# Side-chain substitutions in a nanobody against an ArnR1-like protein

The target was an archaeal ArnR1-like winged helix-turn-helix domain-containing protein.

Target sequence: MTRDRRSKLDLYADILEAIKEKSRKTHIVYKANLNFKRCEDYLQELKDNGLIKVKAHSPLQWDVTEKGKEFLEKYDQLRDLLPR

Starting nanobody, numbered sequentially along the chain: EVQLVESGGGLVQPGGSLRLSCVGSGRSLGYGSPGWYRQAPGQEPEFLARIYYLGSTEYADSVKGRFTISRDLAKSTVYLQMDYLKPEDTAVYYCNARRGSRGSEAWGQGTQVTVSS

The predicted pose of the binder on its target:
Amino acid sequence: MTRDRRSKLDLYADILEAIKEKSRKTHIVYKANLNFKRCEDYLQELKDNGLIKVKAHSPLQWDVTEKGKEFLEKYDQLRDLLPR
Amino acid sequence: EVQLVESGGGLVQPGGSLRLSCVGSGRSLGYGSPGWYRQAPGQEPEFLARIYYLGSTEYADSVKGRFTISRDLAKSTVYLQMDYLKPEDTAVYYCNARRGSRGSEAWGQGTQVTVSS
């Protein structure tokens, strides 16, 4: 039974942080607590939205774009507005 | 695993200055939103400052204008410059780093700051 109740924004933040640590898919799957298929789907979404770009193809590696870095800043700022 | 180590605390006279440092292990600290908190005995922890991913900052009203947060990403270090210190600033100061959606916060062991004549 899955217990992943993260919003899409939460998942994006986790994937972006994982990419900045190591940009390989297996690392991203592990650090973002995803299965392989979901990770592929989210990576495509992030690429389509301009939050990441391809860094290398053999092996496939990703970089966080400037837009992706802006997403992370705004995400953390929103967290500070929430009750603690 | 991320470890945070604060340093730079000590005894200082009222009106004096101190600079606190927080060094993180691993690459992940340099990409988070590190911040500073303090706690005096018998009181709730107090947020002081945070520096966000692209460098914008937020300060608690109690320290705005006297404290400045900054960072050196190459050294995985965040700083808190504390000027015009008052006895009320006496506390243990903690750095904190947030990463991802939840359960990613790391805290240091704390460094004592004492402002006394």

Every structure and binding effect described here was predicted by computer, not measured.

Round 1. Binder glycine 100, in CDR3, was changed to phenylalanine, and the variant was predicted to bind far more tightly than the start. The starting design could not be placed reliably on the target. Phe100 now lay against target Glu17, Leu72 and Asp76, and its backbone hydrogen-bonded to Glu17. The ring probably supplied an anchor that glycine, with no side chain, could not. This became the current lead.

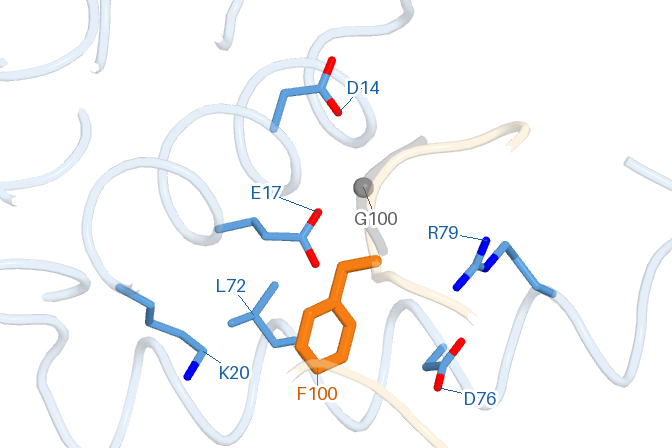
Glycine 100 to phenylalanine near target Glu17, Leu72 and Asp76, with the old residue gray, the new one orange and target residues blue. Only one of the repeated predictions is pictured each time, with dashes for its possible hydrogen bonds; the discussion ignores those that don't recur across predictions.

Round 2. Glutamate 58 (CDR2) and serine 101 (CDR3) both became arginine. The variant seemed, by prediction, to bind more strongly than the current lead. Position 58, previously without lasting contact, now grazed target Asp80 and Leu81. Arg101 traded serine's side-chain hydrogen bonds to target Asp14 and Glu17 for packing against Asp14, keeping the backbone bond to Glu17. Added positive charge plausibly suited this acidic surface, though neither substitution was tested alone. Both were carried forward.

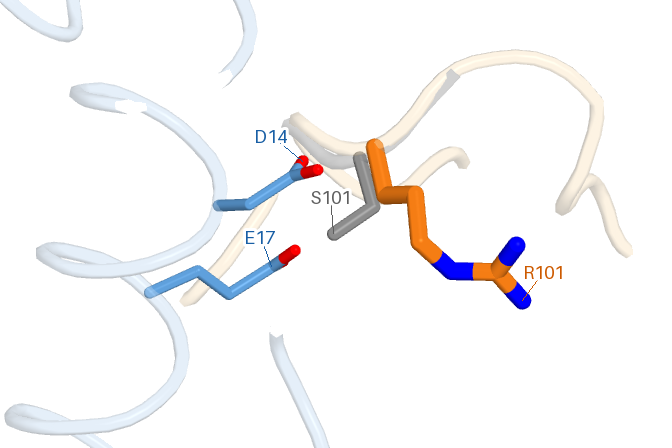
Serine 101 to arginine, with target Asp14 and Glu17.

Round 3. Serine 56 was changed to lysine and arginine 102 to glutamine. As a result, predicted affinity was lost. Ser56 had hydrogen-bonded to target Glu73 and Gln77, which the longer lysine only brushed. Gln102 removed a positive charge near target Arg79, but also gave up close packing there. The lost contacts apparently outweighed any electrostatic benefit, and the lead stood.

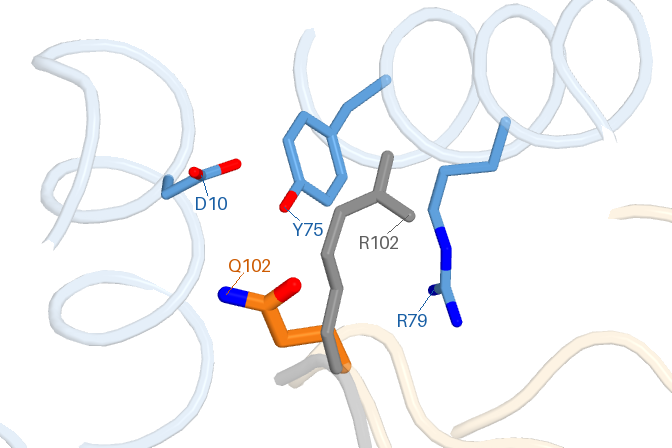
Arginine 102 to glutamine, with target Asp10, Tyr75 and Arg79.

Round 4. The substitutions were tyrosine 31 to aspartate, tyrosine 53 to leucine, arginine 99 to glycine and serine 104 to asparagine. Predicted binding was better than that of the current lead. Asp31, in CDR1, replaced packing against target Lys20 with a salt bridge. Leu53 let go of Lys20, stayed against target Lys69 and Leu72, and gained a backbone bond to Glu73. Gly99 shed salt bridges to target Glu17 and Glu21, along with a possible repulsion from Lys31, while Asn104 added a hydrogen bond to Glu17. Credit could not be divided, and all four were kept.

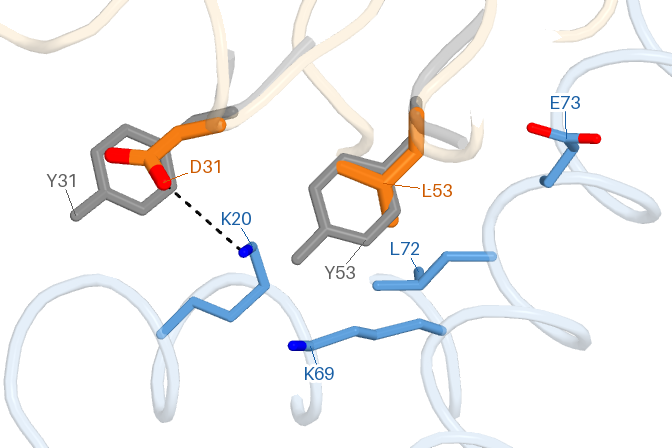
Tyrosine 53 to leucine and tyrosine 31 to aspartate, with target Lys20, Lys69, Leu72 and Glu73.

Round 5. Proline 34, in CDR1, became asparagine, and the binder was predicted to be tighter than the current lead. Neither residue made sustained contact with the target, and binder Asp31 even lost its salt bridge, so the contacts did not explain the gain. Removing proline's backbone constraint may have let the loop settle differently. This variant became the lead.

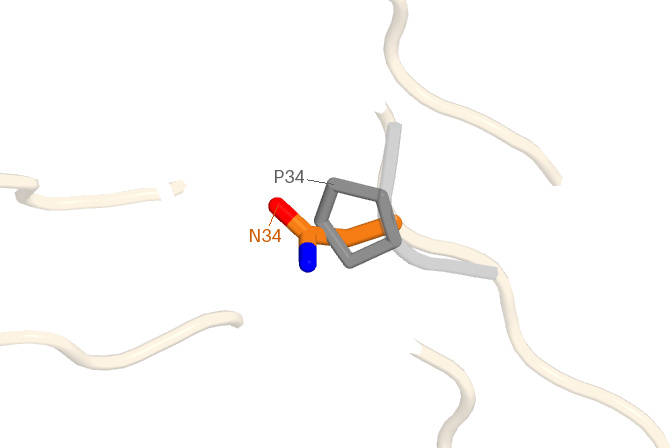
Proline 34 to asparagine, with no target residue near enough to draw.

Round 6. Tyrosine 52, in CDR2, was changed to histidine. In the prediction, the variant bound less strongly than the current lead. Tyr52 had stretched across target Glu73, Asp76, Gln77 and Asp80, hydrogen-bonding to the last. Histidine kept that bond but no longer packed against Asp80, and a backbone bond to target Glu73 moved from binder Gly55 to Ser56. The smaller ring probably covered this helix less well, and tyrosine stayed.

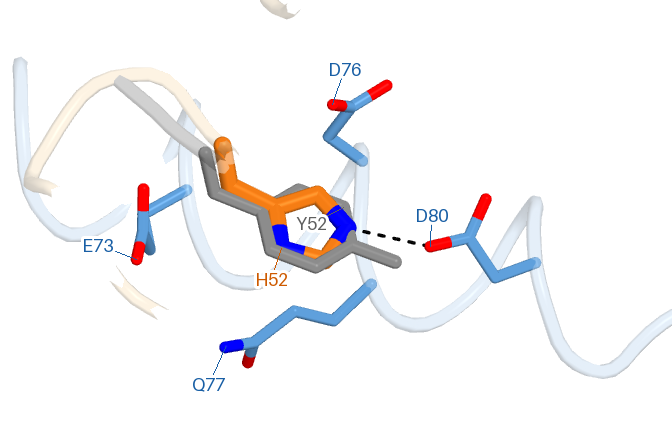
Tyrosine 52 to histidine, with target Glu73, Asp76, Gln77 and Asp80.

Round 7. Glycine 55 became asparagine, and predicted affinity was essentially neither gained nor lost. Glycine's backbone hydrogen bond to target Glu73 gave way to a glancing contact, suggesting that this bond was dispensable by itself. The lead kept glycine.

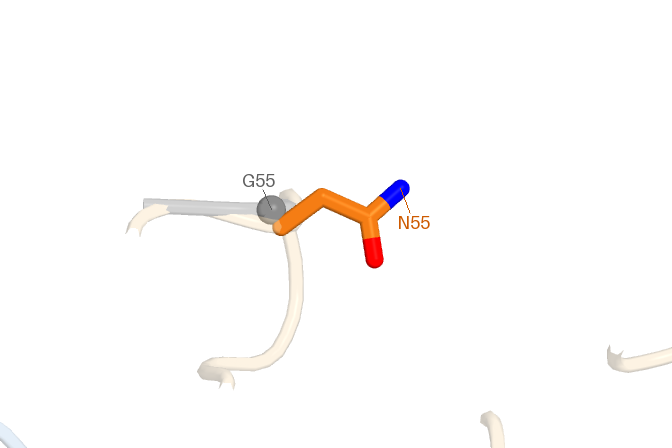
Glycine 55 to asparagine, with no target residue within drawing range.

Round 8. Glycine 30 was changed to glutamate and asparagine 104 to aspartate. Computed binding was worse than that of the current lead. Position 30 only skimmed target Lys20 before and after. Asn104 had hydrogen-bonded to target Glu17, whereas aspartate, similar in shape, set a negative charge beside it. Repulsion was the likelier cause, though it was not isolated. Neither substitution was kept.

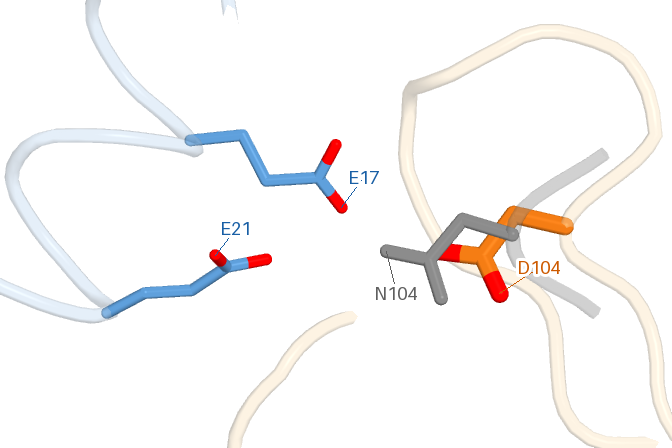
Asparagine 104 to aspartate, with target Glu17 and Glu21.

Round 9. Phenylalanine 100 became leucine and arginine 101 became phenylalanine, giving a binder predicted to be far looser than the current lead. Leu100 preserved the ring's contacts and added target Tyr75. In the lead, Arg101 had come to form salt bridges with target Glu17 and Glu21. Phe101 covered that patch but could neither pair with its charges nor retain the backbone bond to Glu17, and binder Asn104 lost its bond too. This pointed toward position 101, without clearing leucine. The lead was unchanged.

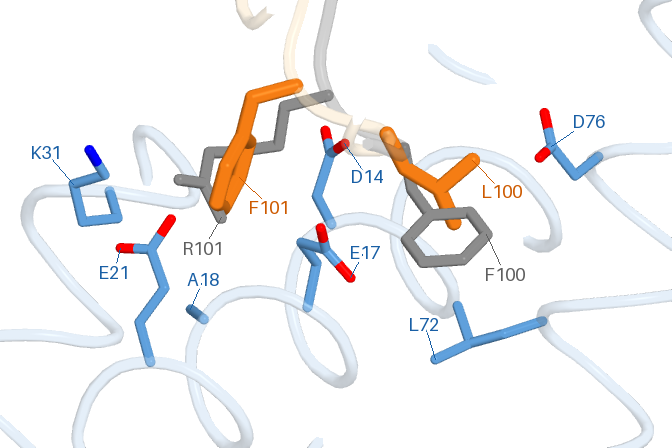
Phenylalanine 100 to leucine and arginine 101 to phenylalanine, with target Glu17, Glu21, Leu72 and Asp76.

Round 10. The substitutions were arginine 50 to threonine, tyrosine 52 to histidine, serine 56 to glycine and asparagine 104 to threonine. The variant was expected to bind far less strongly than the current lead, and it had no dependable binding geometry. The original residues had supplied Arg50's salt bridge to target Asp80, Tyr52's broad packing, and hydrogen bonds from Ser56 to target Glu73 and Gln77 and from Asn104 to target Glu17. Disturbing so many together probably compounded the cost of histidine seen in round 6. All were discarded.

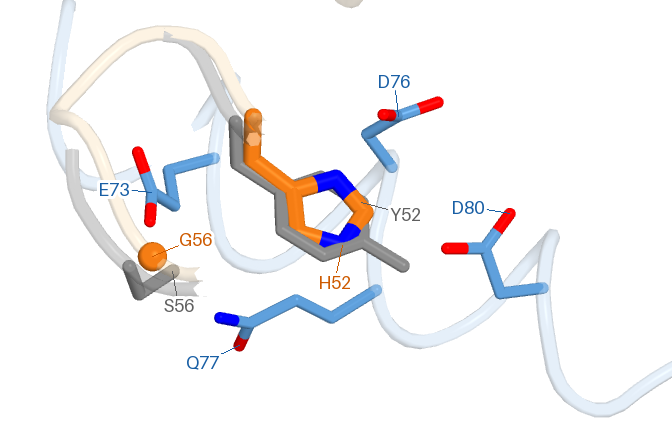
Tyrosine 52 to histidine and serine 56 to glycine, with target Glu73, Asp76, Gln77 and Asp80.

Round 11. Arginine 98 and phenylalanine 100 were both changed to tryptophan. As a result, much predicted affinity was lost. Trp98 lay against target Asp76, Arg79 and Asp80 but could not replace arginine's salt bridges to the aspartates. Trp100 made only slight contact with target Glu17, and binder Gly99 and Arg101 lost backbone bonds. The bulky rings may have pushed CDR3 out of place, and the lead stood.

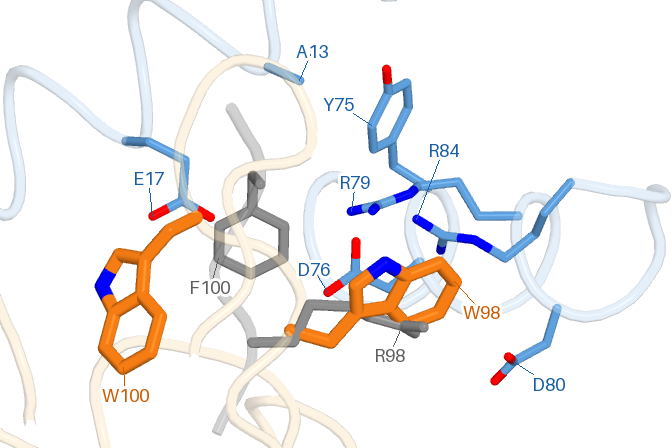
Phenylalanine 100 and arginine 98 to tryptophan, with target Glu17, Asp76, Arg79 and Asp80.

Round 12. Tyrosine 52 became tryptophan and arginine 101 became lysine. Predicted binding was far worse than that of the current lead. Trp52 lost contact with target Asp80 and hydrogen-bonded to Asp76 instead. Lys101, although still positive, formed no salt bridge with target Glu17 or Glu21. Arginine's longer reach and broad guanidinium group may have mattered beyond its charge, but either substitution could have caused the loss. Neither was retained.

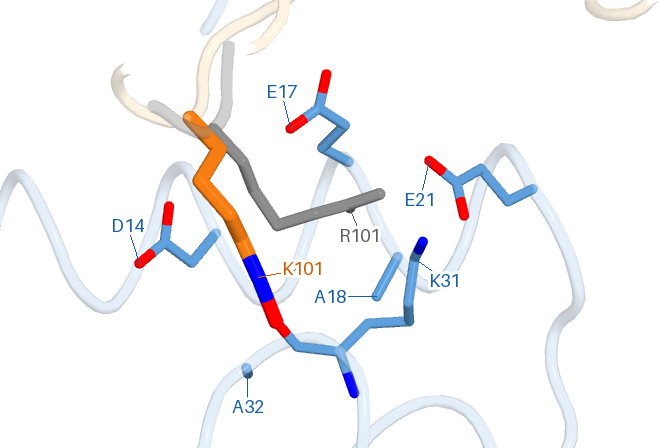
Arginine 101 to lysine, with target Asp14, Glu17, Glu21 and Lys31.

Round 13. Leucine 54 was changed to phenylalanine, and the binder was predicted to be far looser than the current lead. The ring kept leucine's contacts with target Lys69, Glu70 and Glu73. Nearby, however, binder Leu53 lost contact with target Leu72, and binder Gly55 and Phe100 lost backbone bonds to target Glu73 and Arg79, respectively. The rigid ring may have shifted the binder, although these changes only partly explained so large a drop. Leucine stayed.

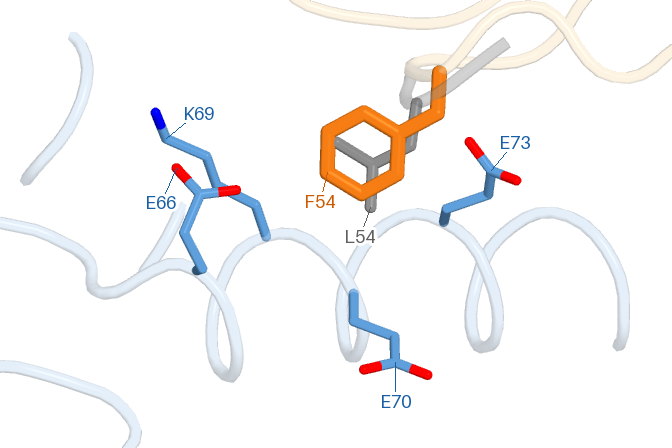
Leucine 54 to phenylalanine, with target Lys69, Glu70 and Glu73.

Round 14. The substitutions were leucine 29 to phenylalanine, asparagine 34 to methionine, leucine 53 to tyrosine and asparagine 104 to aspartate. By prediction, the variant bound less strongly than the current lead. Positions 29 and 34 still made no lasting target contact. Tyr53 regained its hydrogen bond to target Lys20, but Asp104 again faced target Glu17, and binder Phe100 lost its backbone bond to that glutamate. This fitted the repulsion suspected in round 8, without proving it. The lead stood.

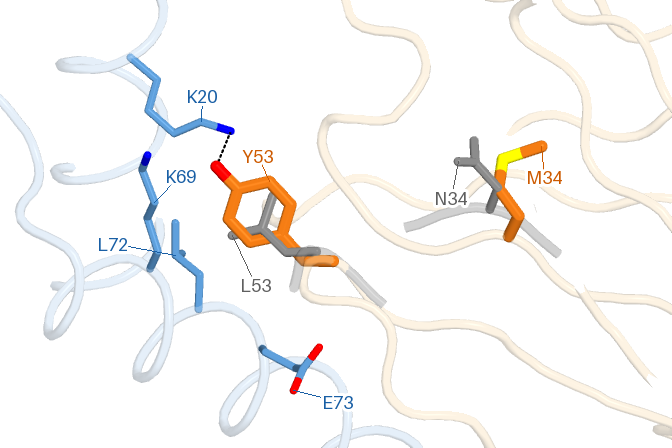
Leucine 53 to tyrosine and asparagine 34 to methionine, with target Lys20, Lys69, Leu72 and Glu73.

Round 15. Aspartate 31 became glutamate, leucine 54 became valine, and serine 56 and asparagine 104 both became alanine. As a result, predicted affinity fell. The longer Glu31 restored a salt bridge to target Lys20, but the shorter Val54 no longer reached target Glu70. The alanines could not make side-chain hydrogen bonds to target Glu73, Gln77 or Glu17. The recovered bridge apparently did not repay these losses, and the set was dropped.

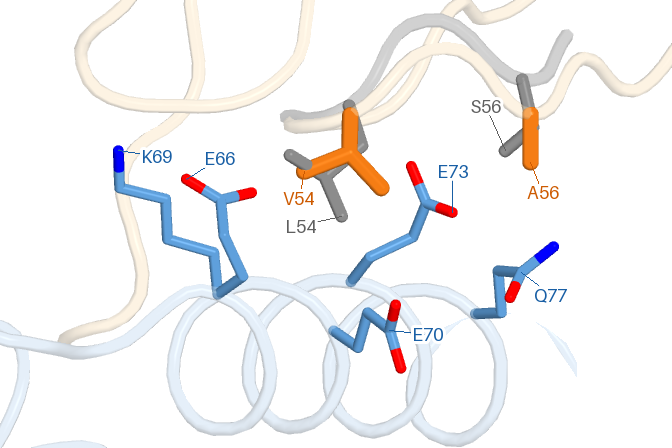
Leucine 54 to valine and serine 56 to alanine, with target Lys69, Glu70, Glu73 and Gln77.

Round 16. Leucine 53 was changed to tyrosine, this time alone. Predicted binding was on par with that of the current lead. Tyrosine kept leucine's contacts with target Lys69, Leu72 and Glu73 and also reached Lys20, which again paired with binder Asp31. The extra contacts brought no evident gain, suggesting that the other substitutions had driven the outcomes of rounds 4 and 14. Leucine was retained.

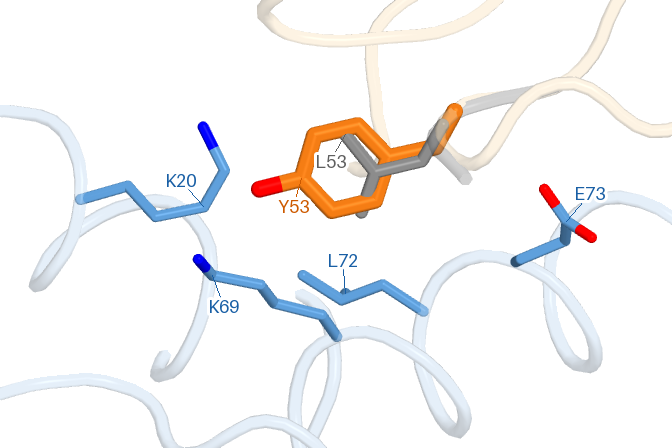
Leucine 53 to tyrosine, with target Lys20, Lys69, Leu72 and Glu73.

Round 17. The substitutions were serine 33 to aspartate, tyrosine 52 to arginine, leucine 53 to lysine and phenylalanine 100 to serine. The binder was predicted to be far looser than the current lead and could not be positioned reliably. Ser33 had hydrogen-bonded to target Asp76, where aspartate would be expected to repel. The other substitutions removed both aromatic anchors and the leucine against target Leu72. Charged and small polar groups probably could not replace that packing, and none was kept.

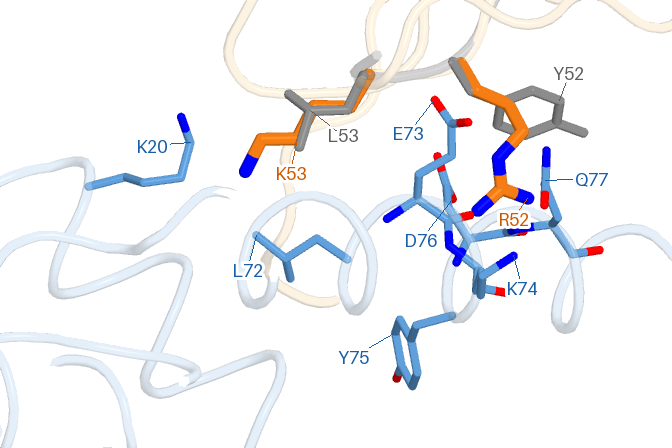
Tyrosine 52 to arginine and leucine 53 to lysine, overlaid on the earlier design's pose, with target Lys20, Leu72, Glu73 and Asp76.

The best design overall came from round 5. It carried Asp31, Asn34, Leu53, Arg58, Gly99, Phe100, Arg101 and Asn104, had a confidently modelled interface, and was predicted to bind far better than the start.

Final sequence: EVQLVESGGGLVQPGGSLRLSCVGSGRSLGDGSNGWYRQAPGQEPEFLARIYLLGSTRYADSVKGRFTISRDLAKSTVYLQMDYLKPEDTAVYYCNARGFRRGNEAWGQGTQVTVSS

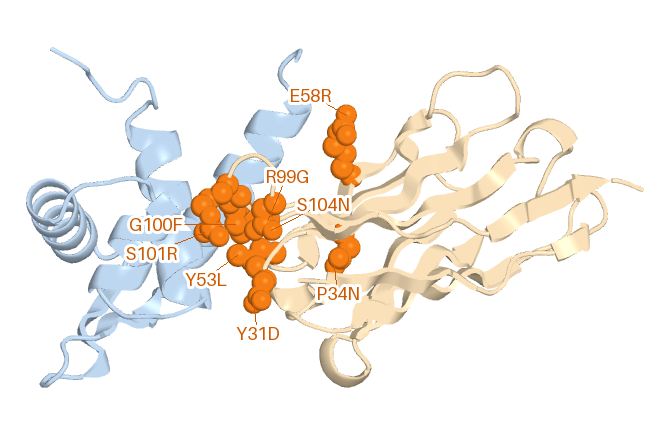
The final complex, with the target pale blue, the binder pale orange and side chains differing from the start as orange spheres.

Against this acidic, helical surface, the predictions favored well-fitted packing surrounded by complementary charges. In CDR3, they favored phenylalanine at 100 against target Glu17, Leu72 and Asp76, arginine at 101 for target Glu17 and Glu21, arginine at 98 for target Asp76 and Asp80, and a neutral hydrogen-bonding asparagine at 104. In CDR2, they favored tyrosine at 52 along the target helix from Glu73 to Asp80, leucine or tyrosine at 53, and leucine at 54, supported by Arg50 pairing with target Asp80 and Ser56 bonding to target Glu73 and Gln77. In CDR1, Ser33 bonded to target Asp76, and asparagine was preferred to proline at 34 despite making no steady contact.

Single substitutions gave the firmest warnings, against histidine at 52 and phenylalanine at 54. Combined substitutions also argued against acidic residues facing the target's carboxylates, tryptophan at 52, 98 or 100, and replacing Arg101, even with lysine. Extra contacts with target Lys20 offered no clear predicted benefit.